The target is the CUB domain of low-density lipoprotein receptor-related protein 12 from Pongo abelii.

Target sequence: CGETPEQIRAPSGIITSPGWPSEYPAKINCSWFIRANPGEIITISFQDFDIQGSRRCNLDWLTIETYKNIESYRACGSTIPPPYISSQDHIWIRFHSDDNISRKGFRLAYFSG

Starting binder: GSSSSELRARARRIKREALRAAKKVAKQRPSGMSDKEFEEKVKRNAKKLAEIIYAAEEEEESQ

Here is the predicted structure of the unmutated complex.
Amino acid sequence: CGETPEQIRAPSGIITSPGWPSEYPAKINCSWFIRANPGEIITISFQDFDIQGSRRCNLDWLTIETYKNIESYRACGSTIPPPYISSQDHIWIRFHSDDNISRKGFRLAYFSG
Amino acid sequence: GSSSSELRARARRIKREALRAAKKVAKQRPSGMSDKEFEEKVKRNAKKLAEIIYAAEEEEESQ
Repeated sequence: CGETPEQIRAPSGIITSPGWPSEYPAKINCSWFIRANPGEIITISFQDFDIQGSRRCNLDWLTIETYKNIESYRACGSTIPPPYISSQDHIWIRFHSDDNISRKGFRLAYFSG
Repeated sequence: GSSSSELRARARRIKREALRAAKKVAKQRPSGMSDKEFEEKVKRNAKKLAEIIYAAEEEEESQ
């Protein structure tokens, strides 16, 4: 985690919040950038999801962006989200925690094809 | 074996949910891709995802 997104070119993999399956640290920002081959789409499935809930997911959150800085998905809480399908051959995944309550976080798998 | 049956069941569930999600974003799909092409890619990707998830969970159980 840090200010620079982790660059991912692998066609598949597992991404977790830091410390998973233990609670994630407070006050972190993590970013992952997944680049597939041209014409491919990225499919994501969540196996675990427990992020501090709030009305607008403005305390802790996971976001996915298809265009830089334009989120197409935002989530928090303890319900495992349905699969996410990208509309482009790249995405940014971002995770943020505030200075309070931490939870188990998330685990997702992705495949680019 | 029971692990092969569990993998197939998981793949079917992931495919159904992924296709449902794909229909919601179909207008935003990559240019030049038909609805049929998009759905076939989603099905293939979902099957691969089920395999990846199963393998990772087995590895965790052995640790």

Every structure and binding effect here is a computed prediction, unmeasured and possibly mistaken.

## Design 1: positions 42 and 60

We begin by changing the binder with V42→K and E60→V. V42 rests against the target's I85, while E60 touches the target's W20 and forms a salt bridge with its R107.

This pair is predicted to weaken affinity sharply, so the starting binder remains our parent sequence, the best so far. No reliable pose emerges. Putting a charge against isoleucine and removing a salt bridge could each be costly.

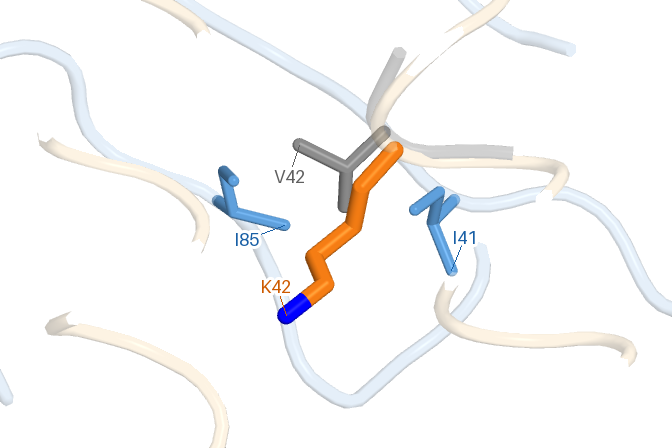
V42→K near target I41 and I85, with the old side chain gray, the new one orange and target residues blue. The close-ups each come from a single predicted structure, whose polar contacts are dashed; the text goes by what most predictions agree on, which may be fewer bonds.

## Design 2: positions 17 and 53

Next come E17→W and I53→V. E17 lies against target P83, and I53 against target Q47 and A109.

Relative to the parent sequence, this is a poorer binder in the prediction, and we drop it. W17 finds no partner beyond P83, while V53 loses A109. Valine may be too short to span this site.

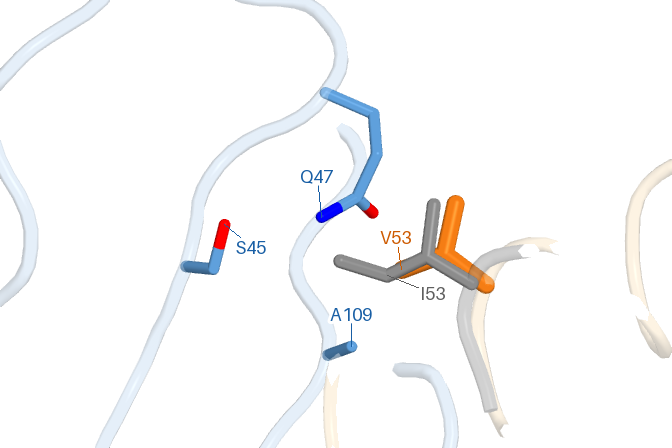
I53→V with target S45, Q47 and A109.

## Design 3: positions 30 and 52

Now we try P30→D and I52→E. P30, in the binder's loop, touches target I41 and S87; I52 covers target S12 and F111.

With these changes, the modelled complex seems more loosely bound, so neither stays. D30 makes no lasting contact, and E52 hydrogen-bonds to S12 but leaves F111. That bond probably cannot repay the lost nonpolar packing.

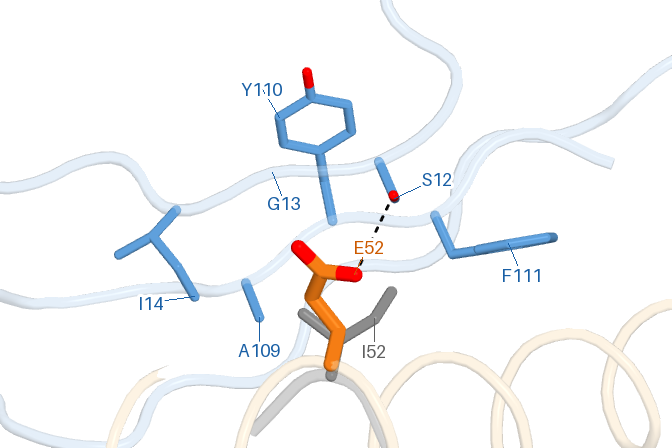
I52→E with target S12, I14 and F111.

## Design 4: positions 41 and 48

Here two lysines become arginines, K41→R and K48→R. The first sits against target I41, the second against target F111.

Predicted affinity improves, and this becomes the parent sequence. Both contacts survive, and R41 also reaches target G113, hydrogen-bonding to its backbone. Arginine's longer reach and extra hydrogen-bond donors plausibly help, though we cannot separate the two changes.

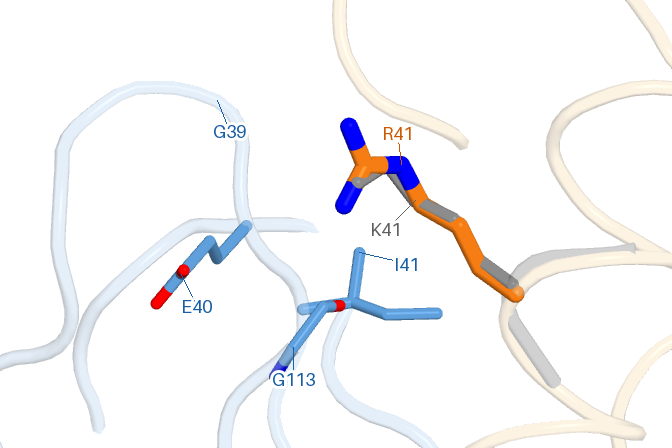
K41→R with target E40, I41 and G113.

## Design 5: positions 49 and 57

Consider L49→Q and E57→Y. L49 nestles among target T43, A109, Y110 and F111, whereas E57 only grazes target Q47 and R107.

The computed result is a far poorer binder than the parent sequence, which we keep. There is no trustworthy pose to inspect. My guess is that a polar amide suits this largely nonpolar patch badly, but the tyrosine may contribute.

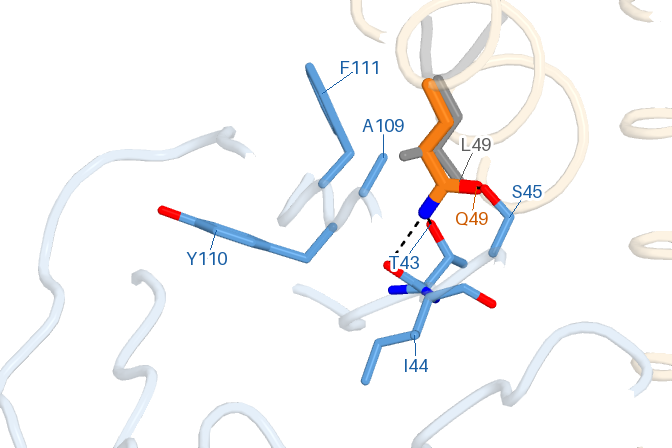
L49→Q with target T43, A109, Y110 and F111.

## Design 6: positions 21 and 49

We turn to A21→M and L49→V. A21 just brushes target P83 and I85, and L49 occupies that same patch beside target F111.

The predicted complex seems more tightly bound, and both changes go forward. M21 lies against target P82 and P83. V49 trades target T43 for S45, retaining the rest. Elsewhere, binder I14 gains target S45, and binder I52 gains target I14. A smaller, still nonpolar residue at 49 may let the helices settle closer.

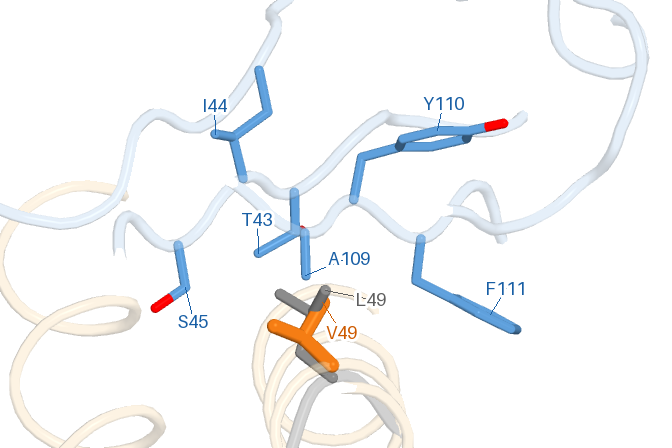
L49→V with target T43, S45, A109 and F111.

## Design 7: positions 35 and 56

The changes here are D35→P and A56→R. D35 has no stable contact with the target, and A56 skims the target's I14 and R107.

Together they raise predicted affinity, giving us a new parent sequence. R56 leans on target I14, although its positive charge comes close to R107. The added packing may outweigh that repulsion. P35 makes no steady contact, but could stabilize the start of the second helix.

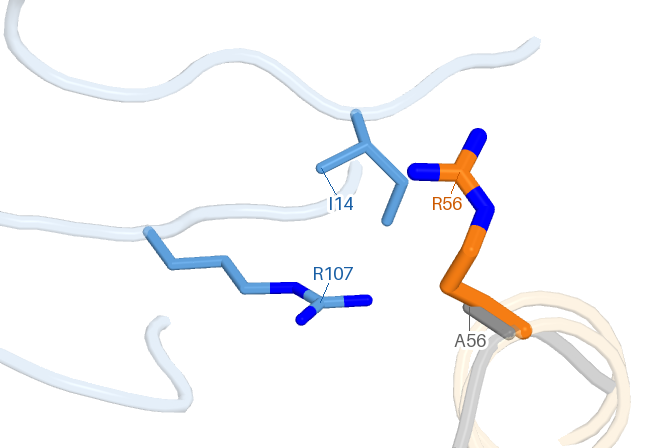
A56→R with target I14 and R107.

## Design 8: positions 20 and 46

Take R20→H and A46→V. Both old residues touch the target only lightly, R20 at P82 and A46 at T43.

Against the parent sequence, this is predicted to be a much poorer binder, and we discard it. H20 loses its contact, V46 still only grazes T43, and binder I14 leaves target S45. These small shifts do not explain so large a loss.

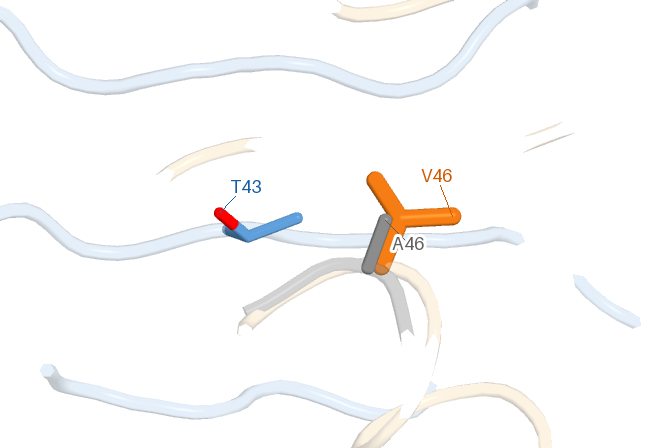
A46→V with target T43.

## Design 9: positions 28 and 53

Now come Q28→L and I53→L. Q28 brushes target S87, and I53 sits on target Q47 and A109.

The modelled complex seems looser, so the parent sequence stands. L28 remains peripheral. L53 adds target S45 and a backbone hydrogen bond to Q47, but binder N45 loses its bond to target G113, and binder I14 and I52 lose target S45 and S12, respectively. Leucine may gain locally while displacing the rest.

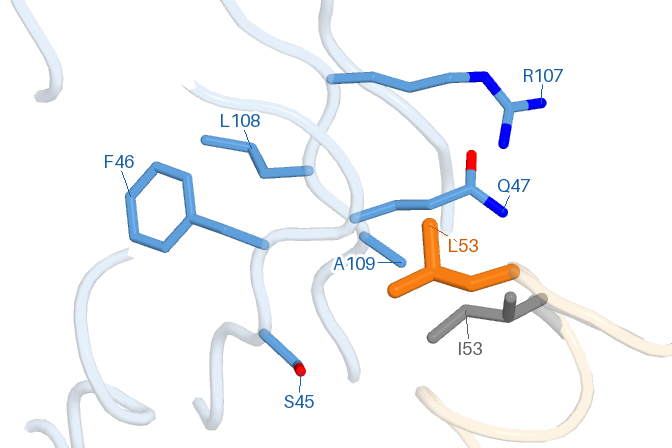
I53→L with target S45, Q47 and A109.

## Design 10: positions 14 and 56

We pair I14→Q with R56→D. The binder's I14 contacts target S45, while R56 lies on the target's I14, near R107.

Predicted affinity falls steeply, and neither change is kept. Q14 hydrogen-bonds to the backbone of target F46. D56 forms a salt bridge with R107, but binder E60 loses its own. So the bridge merely moves, and two packing contacts disappear, which probably accounts for the cost.

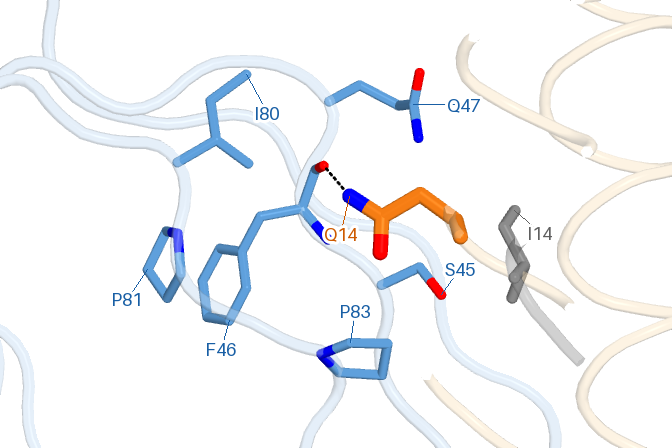
I14→Q with target S45, F46 and Q47.

## Design 11: positions 21 and 39

Next are M21→S and E39→L. M21 covers target P82 and P83; E39 has no consistent partner on the target.

The prediction is a binder roughly equivalent to the parent sequence, which stays in place. S21 hydrogen-bonds to the backbone of P83, perhaps compensating for the methionine's packing. L39 still makes no steady contact.

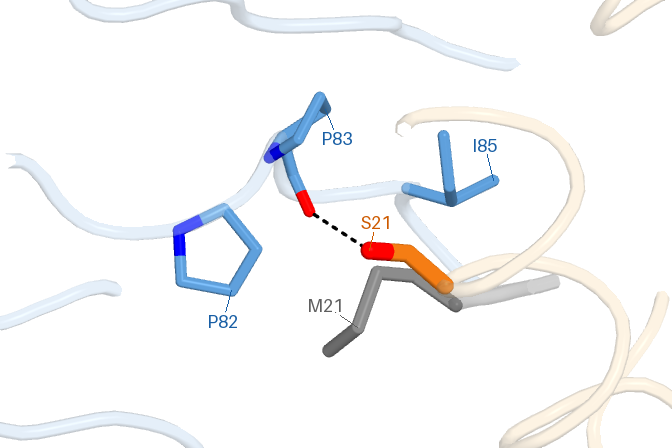
M21→S with target P82, P83 and I85.

## Design 12: positions 14 and 21

This time I14→L accompanies M21→S. Binder I14 rests on target S45, and M21 on target P82 and P83.

The computed complex seems about as tightly bound, and we retain the parent sequence. L14 preserves the S45 contact, S21 again bonds to P83's backbone, and binder V49 picks up target T43. Methionine at 21 therefore looks replaceable.

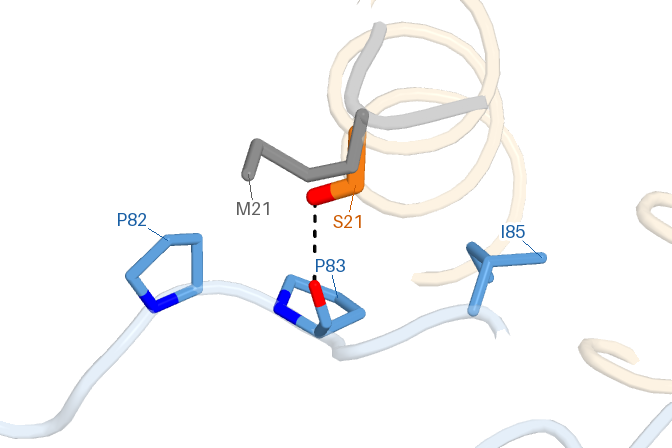
M21→S with target P82, P83 and I85.

## Design 13: positions 28 and 39

Here we have Q28→K and E39→L. Q28 makes glancing contact with target S87, and E39 has no regular partner.

Predicted affinity stays much as it is, and so does our parent sequence. Neither new residue engages the target further, though binder A22 now meets target I85. Both positions probably lie too far out to matter much.

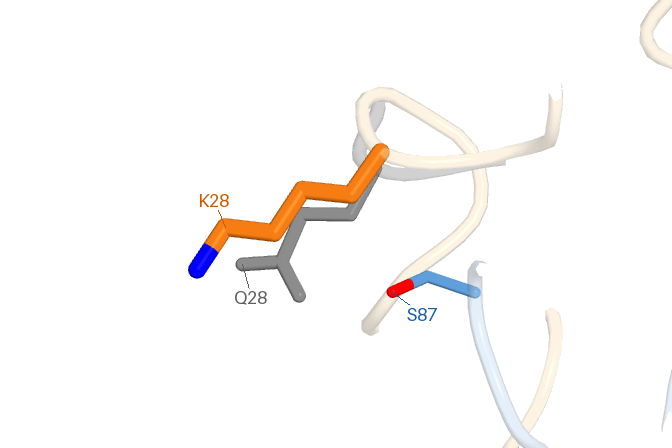
Q28→K with target S87.

## Design 14: positions 18 and 41

Look now at A18→F and R41→K. A18 sits against target P83; R41 touches target I41 and G113, bonding to the latter's backbone.

The model makes this a far poorer binder, and we reject it. F18 spreads across target T43, I44, S45, P83 and I85, but binder I14 and M21 lose contacts, and binder N45 loses its hydrogen bond to T43. K41 no longer reaches G113. The ring may wedge the surfaces apart, compounding the arginine's loss.

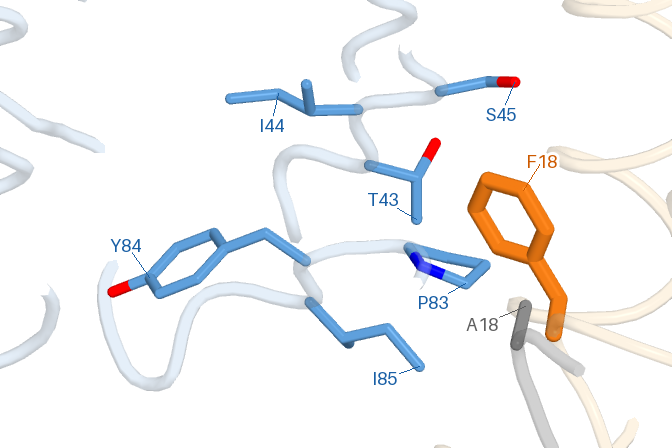
A18→F with target T43, S45, P83 and I85.

## Design 15: positions 38 and 53

We combine F38→A with I53→L. F38 spans target I41 and I85, and I53 contacts target Q47 and A109.

The predicted complex seems much more loosely bound, so both are dropped. A38 scarcely reaches I41. L53 repeats its earlier gains, again with binder N45's bond to target G113 missing. The loss exceeds that in design 9, suggesting the aromatic ring matters, although binder V25 and M33 now touch its former partners.

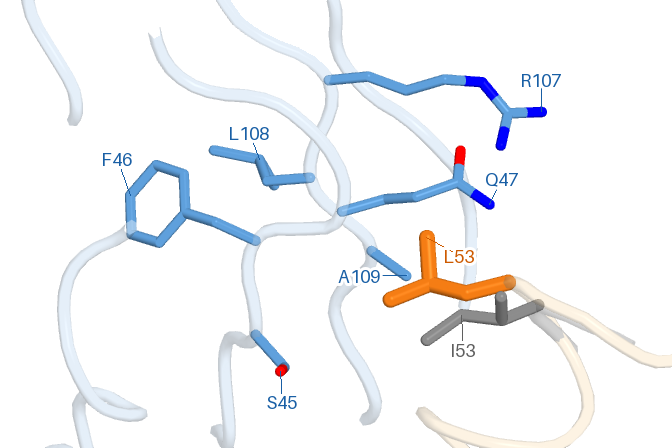
I53→L with target S45, Q47 and A109.

## Design 16: positions 38 and 56

Then there are F38→W and R56→P. F38 covers target I41 and I85, while R56 lies along target I14.

These greatly weaken predicted affinity, and the parent sequence holds. No dependable pose is found. Proline within a helix removes a backbone hydrogen bond and may kink it, and tryptophan may be too bulky; either could be responsible.

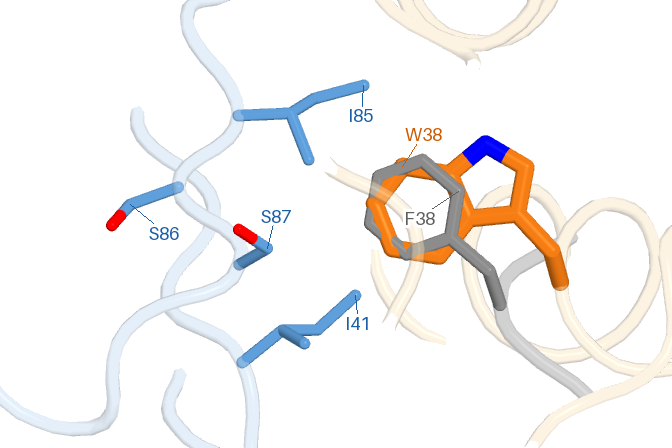
F38→W with target I41, I85 and S87.

## Design 17: positions 30 and 60

We make P30→G and E60→D. P30 touches target I41 and S87, and E60 pairs with target R107.

Relative to the parent sequence, we get a much poorer predicted binder and keep neither change. D60 preserves the salt bridge, but G30 loses its contacts, and binder R41 and I52 leave target I41 and S12, respectively. Glycine may slacken the loop, while the shorter acid may pull the helix out of position.

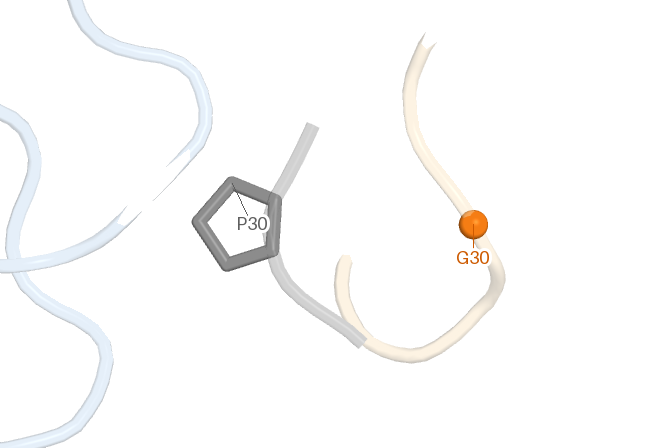
P30→G, with the old binder laid onto the new pose and no target residue near enough to draw.

## The resulting binder

Design 7 is the best overall, carrying K41→R, K48→R, A21→M, L49→V, D35→P and A56→R. It is predicted to bind far better than the start, with a confidently modelled interface.

Final sequence: GSSSSELRARARRIKREALRMAKKVAKQRPSGMSPKEFEERVKRNAKRVAEIIYAREEEEESQ

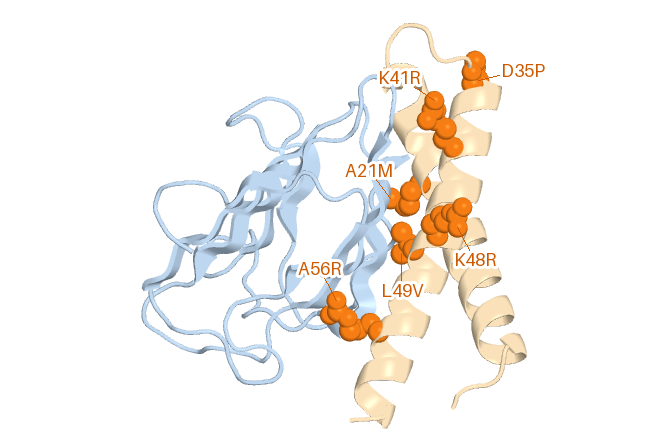
The whole final complex, with the target pale blue, the binder pale orange and side chains that differ from the start as orange spheres.

So what does this target want? Because changes come in pairs, single-position lessons are inferences. The predictions favor nonpolar packing on the target's strands: binder V49 and I52 around target F111, I53 across target Q47 and A109, and isoleucine or leucine at binder position 14. Around target I41 and I85, they favor keeping binder P30, F38 and V42.

Polar anchors complete the interface. Binder N45 hydrogen-bonds to target I41, T43 and G113, and binder E60 pairs with target R107. The favored design also places arginines at 41, 48 and 56, against target G113, F111 and I14, respectively. Binder position 21 accepts methionine or serine, and 28 and 39 appear tolerant.

The predictions argue against polar replacements at binder positions 14, 42, 49 and 52, extra bulk at 18 and possibly 46, resizing 38, and proline within a helix. Above all, they favor new contacts that leave the existing ones intact.